Student: A lone tyrosine is the only aromatic residue at this site on a bacterial DUF721 domain-containing protein. What surrounds it, given these sequences?

Target: MKRNDAEQIGKLIQQYLRQESLESPLNEQRLLDAWPQVLGPAASYTSNLYIRNQTLYVHLTSAALRQELMMGRELLVRTLNQRVGATVITNIIFR

Starting nanobody: DVQLVESGGGLVQPGGSLRLSCAASESISGWIFMAWYRQGPGEQRELVAVINILGETKYADSVKGRFTISRDNAKNMVYLLMSNLRPEDTAVYYCNRLSAGPWGQGTQVTVSS

The two are predicted to dock like this:
Amino acid sequence: MKRNDAEQIGKLIQQYLRQESLESPLNEQRLLDAWPQVLGPAASYTSNLYIRNQTLYVHLTSAALRQELMMGRELLVRTLNQRVGATVITNIIFR
Amino acid sequence: DVQLVESGGGLVQPGGSLRLSCAASESISGWIFMAWYRQGPGEQRELVAVINILGETKYADSVKGRFTISRDNAKNMVYLLMSNLRPEDTAVYYCNRLSAGPWGQGTQVTVSS
């Protein structure tokens, strides 16, 4: 059970006000499906990919690609959300 | 196979400008990211600039404010406008999608007085 206090209410308000996102399983799946379209051939280095708490977690088998994507993380977030047409994620964590 | 041909390099004096071009053998309109890299003598290839399909860009700190990446999807071209060039910018320059092979031959940029 999540803590249901001022911290949780603040998170919900911030999420709602900042992004107006329609968070649904469909949009999350559309974002995951967009990953290989966005990365092109480099997507083959992806070993795991999932969304939790509006964060995309990306596991990569290439350290060089990881560093390149970290440089462009903000661009990647905007690009992925744009392709879905909704604000699905606010951040990406590379593992 | 996708082929990438870089051009526009040459010998230039410090403070000078060059525009590099990258021609792809297939349409780049569906390529979400394009980038320029450079490799100096005895060095590893380093990412210099990246542009996404929306036209948003990011640059390595060493070139920020001096280099500009752009893309022209209709002409299948990516460009790197380099200004205020310094001797340390001497390198072979390559374009590519994010670390995806294959690499082209590159174009040599030499900055010397």
């Amino acid at each position: 059970m999540k803590r249901n206090d001022a911290e949780q209410i603040g998170k919900l308000i911030q999420q709602y006000l900042r992004q107006e996102s329609l968070e649904s399983p469909l949009n999350e799946q559309r974002l995951l499906d967009a990953w290989p379209q966005v990365l092109g051939p480099a997507a083959s280095y992806t070993s795991n990919l999932y969304i939790r708490n509006q964060t995309l977690y990306v596991h990569l088998t290439s350290a060089a690609l990881r560093q390149e994507l970290m440089m462009g993380r903000e661009l990647l977030v905007r690009t992925l959300n744009q392709r879905v047409g909704a604000t699905v994620i606010t951040n990406i964590i590379f593992r | 196979d996708v082929q990438l041909v870089e051009s526009g390099g040459g010998l230039v004096q410090p403070g000078g400008s060059l525009r590099l071009s990258c021609a792809a053998s297939e349409s780049i309109s569906g390529w979400i990211f394009m980038a320029w890299y450079r490799q100096g003598p005895g060095e590893q290839r380093e990412l210099v600039a990246v542009i996404n399909i929306l036209g948003e860009t990011k640059y390595a700190d060493s070139v920020k404010g001096r280099f500009t990446i752009s893309r022209d999807n209709a002409k299948n071209m990516v460009y790197l406008l380099m200004s205020n060039l310094r001797p340390e910018d001497t390198a072979v320059y390559y374009c590519n999608r994010l670390s995806a092979g294959p690499w082209g031959q590159g174009t040599q940029v030499t900055v010397s007085s």

Tutor: Mostly helices, mixing hydrophobic, polar and charged side chains. Every structure and outcome here is predicted, and none is measured. Numbering runs sequentially along each chain, without an antibody scheme.

Student: The first round changes the binder's leucine 54 to valine, in CDR2. How does it fare?

Tutor: It ranks worse than the parent sequence, our best design so far. Valine is shorter and branches nearer the backbone, but neither design has a reliable pose, so contacts cannot explain the difference.

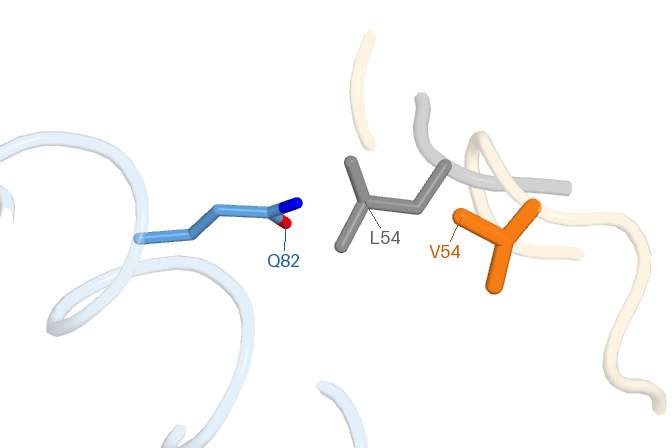
Leucine 54 to valine near the target's Gln82, with the old side chain gray, the new one orange and target residues blue. Dashes in these pictures mark polar contacts in a single prediction; the description keeps to bonds found in a majority of the models.

Student: What about phenylalanine 33 to valine, in CDR1?

Tutor: That comes out behind in the prediction. A broad aromatic ring gives way to a small branched group, though with both placements uncertain, no lost contact can be named.

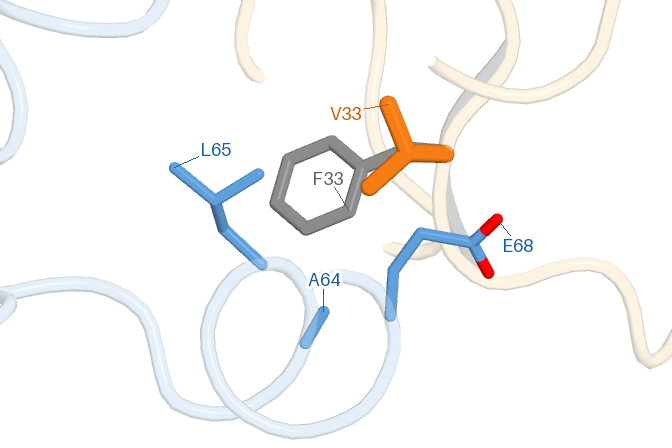
Phenylalanine 33 to valine, with the old binder laid onto the new pose beside the target's Ala64, Leu65 and Glu68.

Student: And alanine 100 to glycine, in CDR3?

Tutor: It scores below the parent sequence. Glycine removes a methyl group and generally loosens a loop, but there is still no trustworthy interface to interpret.

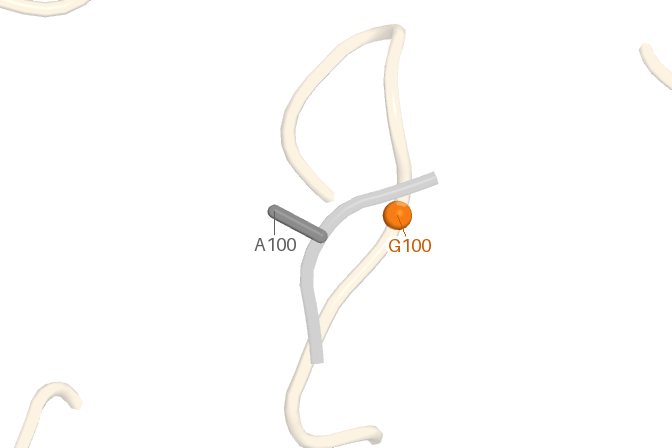
Alanine 100 to glycine, with the old binder laid onto the new pose and no target residue close enough to draw.

Student: Next come glycine 30 to phenylalanine in CDR1 and arginine 97 to aspartate in CDR3, together.

Tutor: The pair ranks worse. One adds bulk and the other reverses a charge. Their effects cannot be separated, and the pose remains unsettled.

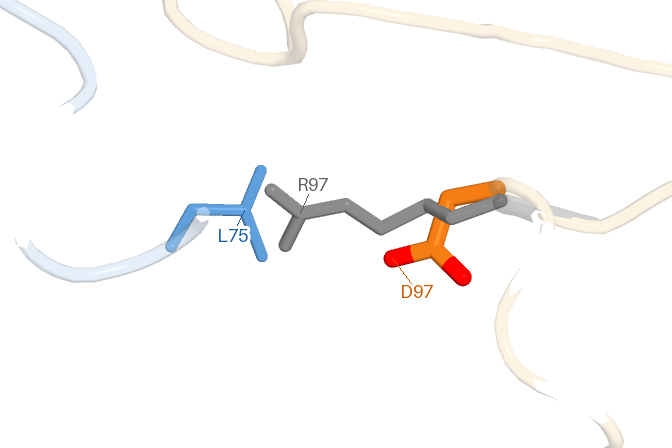
Arginine 97 to aspartate, with the old binder laid onto the new pose near the target's Leu75.

Student: What does isoleucine 32 to glutamate do in CDR1?

Tutor: It ranks far better and becomes the parent sequence. The nanobody now has a well-defined pose, in which Glu32 lies against the target's Val38 and Thr79 and forms a salt bridge with Arg83. Glutamate plausibly suits this spot because its carbon stem can pack while its acidic tip meets a positive charge, a pairing isoleucine cannot offer.

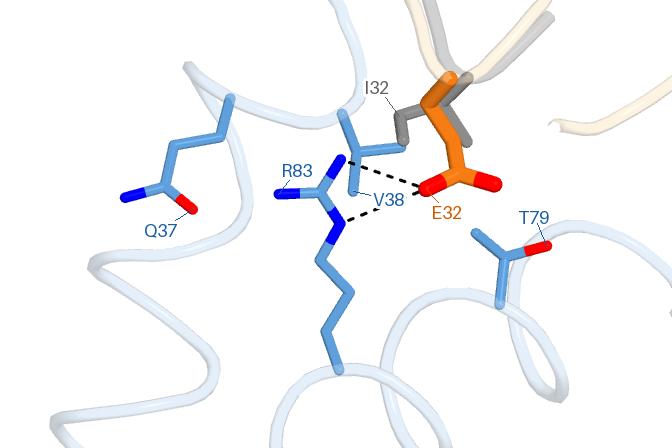
Isoleucine 32 to glutamate among the target's Gln37, Val38, Thr79 and Arg83.

Student: Suppose we then change glutamate 32 to threonine.

Tutor: That is expected to be a weaker binder. Short, neutral threonine still touches the target's Val38 but gives up Thr79 and the Arg83 salt bridge, which probably accounts for the drop. Elsewhere, the binder's Leu54 settles against the target's Gln82, and its Glu56 trades a hydrogen bond to Gln82 for contact with Arg78.

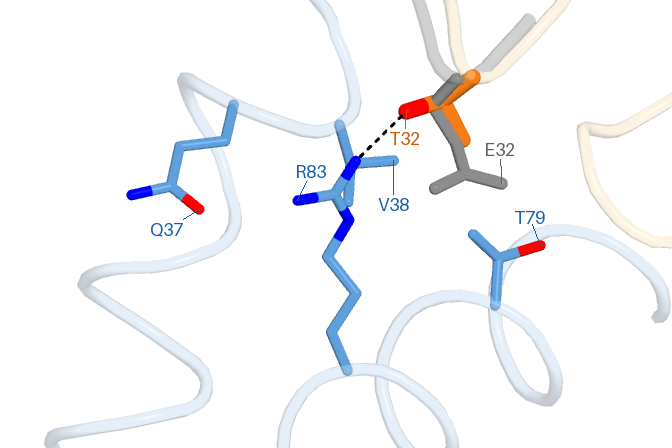
Glutamate 32 to threonine beside the target's Val38, Thr79 and Arg83.

Student: How about glutamate 32 to asparagine with alanine 100 to leucine?

Tutor: Together they come out far behind, and the pose is no longer dependable. Asparagine lacks the charge that paired with the target's Arg83, while leucine adds bulk where the binder's Ala100 rested on the target's Pro41 and Ala42. Either could contribute.

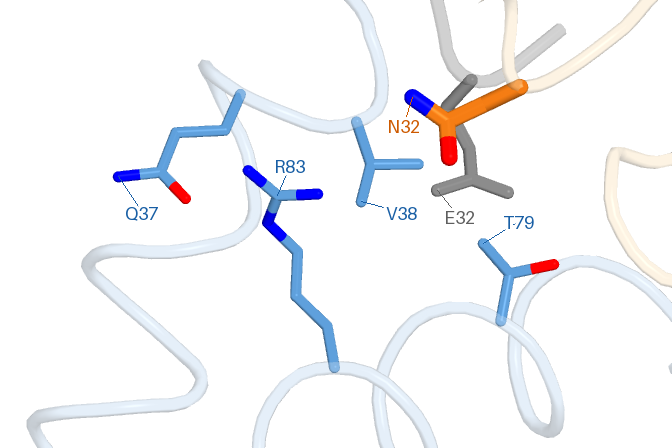
Glutamate 32 to asparagine near the target's Val38, Thr79 and Arg83.

Student: What happens with phenylalanine 33 to threonine?

Tutor: It is predicted to be very harmful. In the parent sequence, the Phe33 ring sits on a largely hydrophobic patch formed by the target's Val38, Leu75, Leu76 and Thr79. Threonine is probably too small and polar to cover it, and the model can no longer place the binder with confidence.

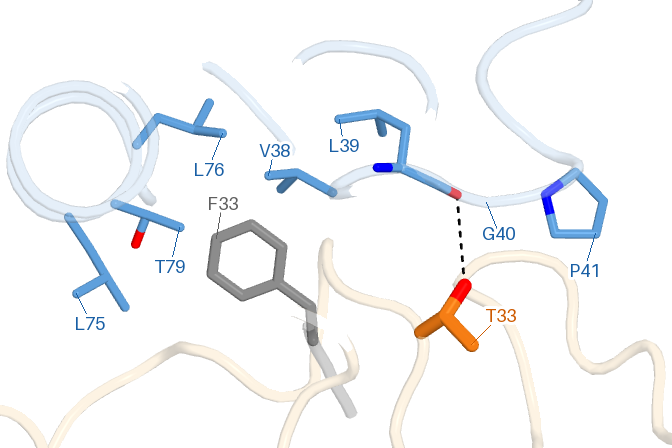
Phenylalanine 33 to threonine, with target residues including Val38, Leu75, Leu76 and Thr79.

Student: And phenylalanine 33 to serine?

Tutor: This too ranks far worse, with no reliable pose. Serine offers even less nonpolar surface to that patch. Valine also fell behind here in the starting design, which suggests that size matters as well as hydrophobicity.

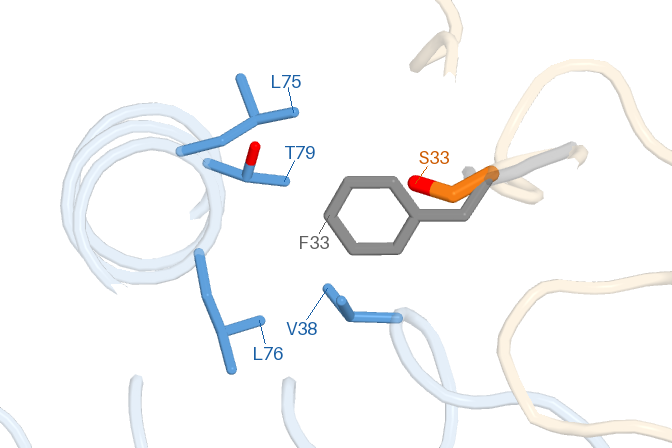
Phenylalanine 33 to serine, with the variant laid onto the earlier pose by the target's Val38, Leu75, Leu76 and Thr79.

Student: In CDR2, what comes of isoleucine 53 to leucine?

Tutor: It comes out ahead and is carried forward. Ile53 had no consistent contact with the target, and Leu53 only grazes Arg83. The binder's Ser99 also gains a backbone hydrogen bond to the target's Glu68. Different branching may let the binder settle a little differently, but such light contact at position 53 hardly explains the gain.

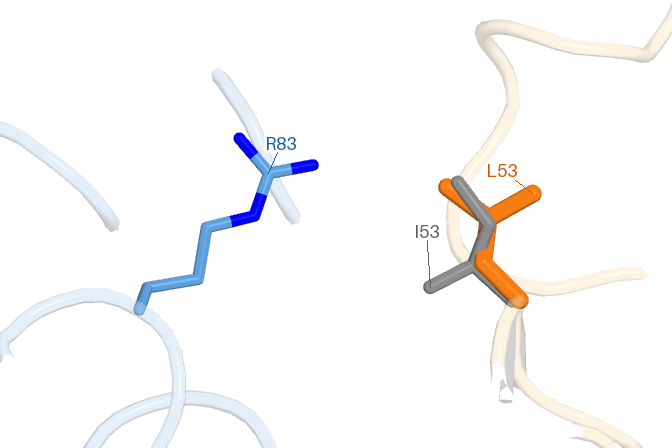
Isoleucine 53 to leucine beside the target's Arg83.

Student: The next round combines phenylalanine 33 to tyrosine with leucine 54 to isoleucine.

Tutor: That scores below the parent sequence. Tyr33 covers the same patch and adds a hydrogen bond to the target's Thr79, while Ile54 meets Gln82 as leucine did. The binder's Glu56 gains contact with the target's Leu75 and its Ala100 with Ala42, while its Val50 loses Leu75. These contacts give no clear cause, and neither change is isolated. An extra hydrogen bond evidently need not improve a design.

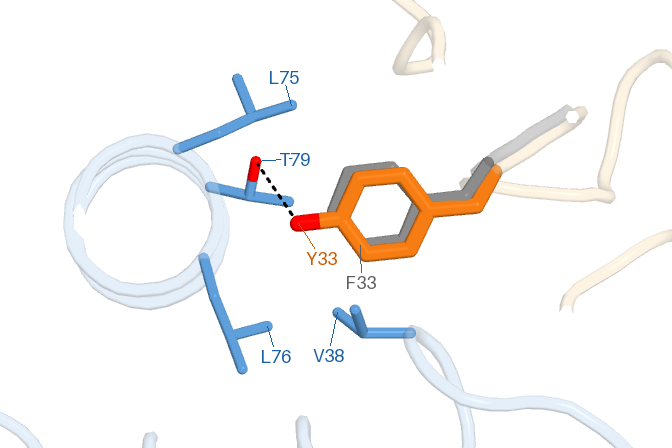
Phenylalanine 33 to tyrosine against the target's Val38, Leu75, Leu76 and Thr79.

Student: What about lysine 58 to asparagine in CDR2, with serine 99 to aspartate in CDR3?

Tutor: The pair ranks better and gives us a new parent sequence. Lys58 lay against the target's Met71 and Leu75 and formed a salt bridge with Glu74. Asn58 loses that bridge, keeps Leu75 and hydrogen-bonds to the backbone of Met71. Ser99 had hydrogen bonds to the target's Glu68, whereas Asp99 packs against it, bringing like charges close.

Student: Wouldn't those charges repel?

Tutor: Ordinarily, yes. The short amide's bond to the target backbone may outweigh that cost, but the changes come together, so neither can take the credit.

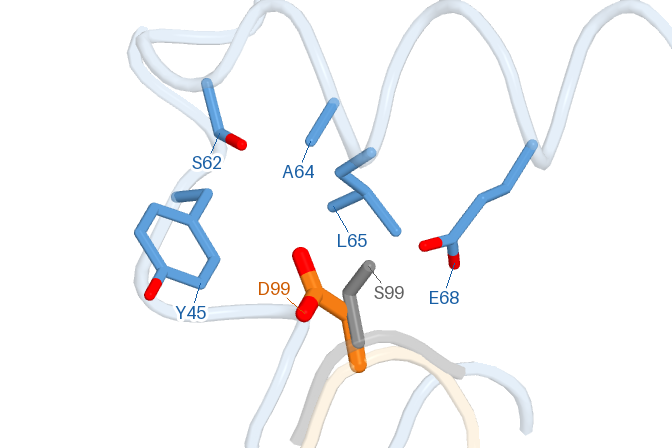
Serine 99 to aspartate near the target's Tyr45, Ser62, Ala64, Leu65 and Glu68.

Student: On this parent sequence, how does glutamate 32 to serine fare?

Tutor: It is expected to be a much weaker binder, and its placement becomes uncertain. Serine has neither glutamate's reach across the target's Val38 and Thr79 nor a charge for Arg83, and both losses may matter.

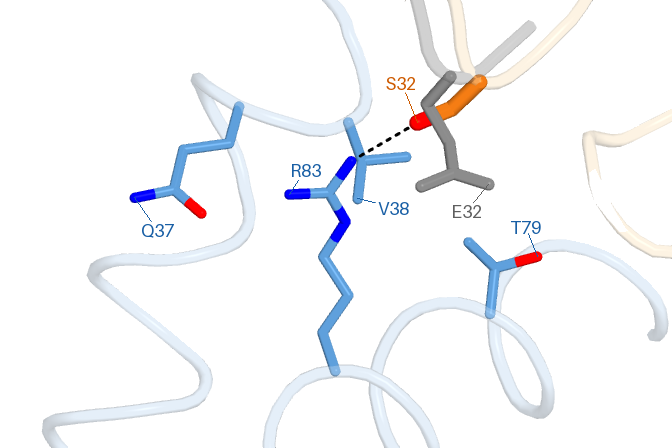
Glutamate 32 to serine by the target's Gln37, Val38, Thr79 and Arg83.

Student: And glutamate 32 to methionine?

Tutor: It scores far below the parent sequence, again without a settled pose. Methionine is long and flexible enough to pack much as glutamate does, but it cannot form the salt bridge with the target's Arg83. That points to the charge as the important feature.

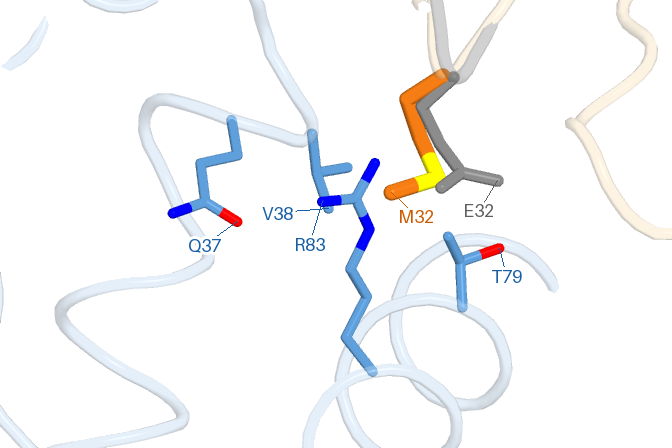
Glutamate 32 to methionine, with the variant laid onto the earlier pose near the target's Val38, Thr79 and Arg83.

Student: What does alanine 100 to lysine do?

Tutor: It ranks worse. In this parent sequence, alanine touches just the target's Pro41. Lysine keeps that contact, extends to Ala42 and Tyr45, and hydrogen-bonds to Ser44. The added contacts do not explain the decline, though confining a long, charged side chain may cost more than they return.

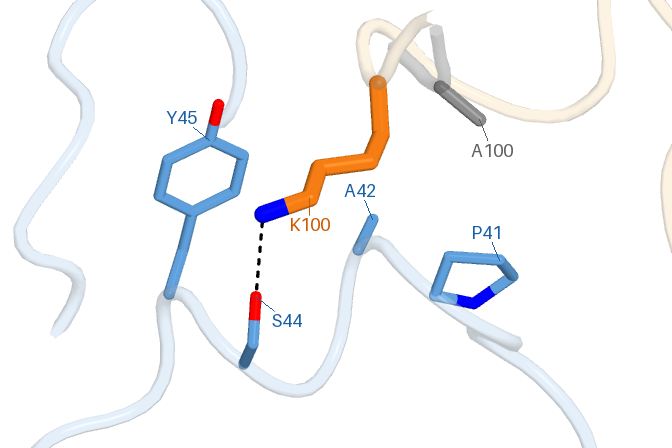
Alanine 100 to lysine alongside the target's Pro41, Ala42, Ser44 and Tyr45.

Student: Now take arginine 97 to serine with alanine 100 to glycine.

Tutor: The combination is predicted to be very harmful. Both original CDR3 residues lean on the target's Pro41, and with both trimmed, no convincing pose remains. Lost packing on the proline ring or a looser loop could be responsible, but we cannot divide the effect between the changes.

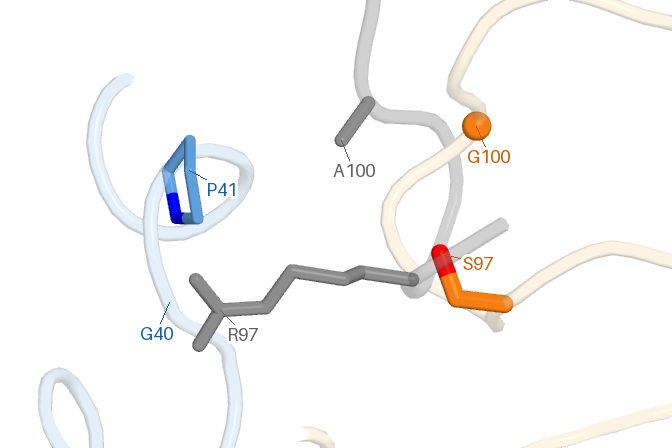
Arginine 97 to serine and alanine 100 to glycine near the target's Gly40 and Pro41.

Student: How about leucine 53 to glutamine with tyrosine 59 to leucine, both in CDR2?

Tutor: They rank about level with the parent sequence, which stays as it is. Leu53 only brushed the target's Arg83, as Tyr59 did Met71, and neither replacement makes a lasting contact. Both positions seem peripheral, which would explain the tolerance.

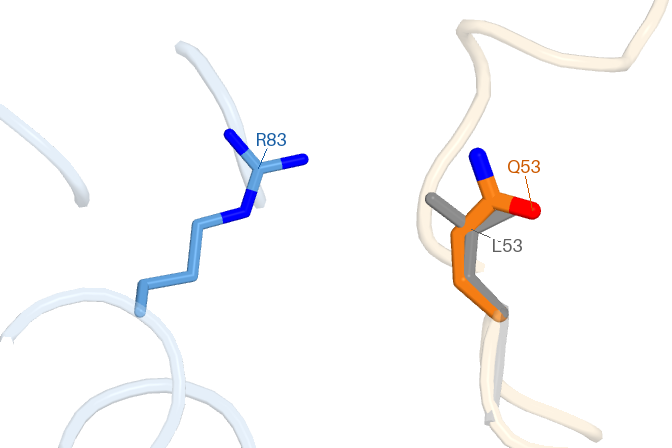
Leucine 53 to glutamine near the target's Arg83.

Student: And glutamate 32 to tyrosine with aspartate 99 to serine?

Tutor: That design comes out far behind, with no dependable pose. Serine removes the like-charge pairing with the target's Glu68, while tyrosine replaces the partner of Arg83 with a bulky neutral ring. Earlier designs held their pose with Ser99, so position 32 is the likelier cause, although this round does not isolate it.

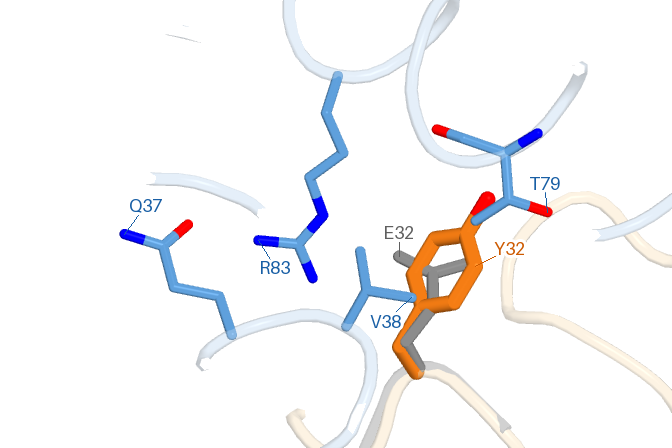
Glutamate 32 to tyrosine, with the variant laid onto the earlier pose beside the target's Val38, Thr79 and Arg83.

Student: Which design is best overall?

Tutor: The one carrying isoleucine 32 to glutamate, isoleucine 53 to leucine, lysine 58 to asparagine and serine 99 to aspartate. It ranks far better than the start, and its predicted interface is confident.

Final nanobody: DVQLVESGGGLVQPGGSLRLSCAASESISGWEFMAWYRQGPGEQRELVAVINLLGETNYADSVKGRFTISRDNAKNMVYLLMSNLRPEDTAVYYCNRLDAGPWGQGTQVTVSS

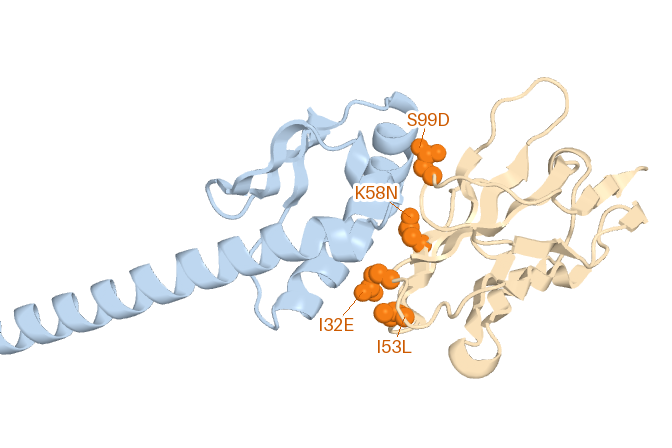
The whole final complex, with the target pale blue, the binder pale orange and side chains that differ from the start as orange spheres.

Student: So what does this target want from a binder?

Tutor: Above all, the predictions favor two neighbors in CDR1: glutamate at 32, reaching over the target's Val38 and Thr79 to Arg83, and phenylalanine at 33, covering Val38, Leu75, Leu76 and Thr79. In CDR3, they favor keeping Arg97 and the small Ala100 against the target's Pro41. Asn58, bonded to the target's Met71 backbone, and Asp99 are supported only as a pair.

Other contacts complete the modelled interface, though their importance is less well tested. In CDR2, Asn52 hydrogen-bonds to the target's Thr79, Leu54 rests on Gln82, and Glu56 forms a salt bridge with Arg78. In the framework, Tyr37 hydrogen-bonds to the target's Glu68, and Leu47 lies against Glu68 and Met71. Binder positions 53 and 59 appear to have some latitude.

The predictions argue against neutral residues at 32, small ones at 33, lysine at 100, and trimming 97 and 100 together.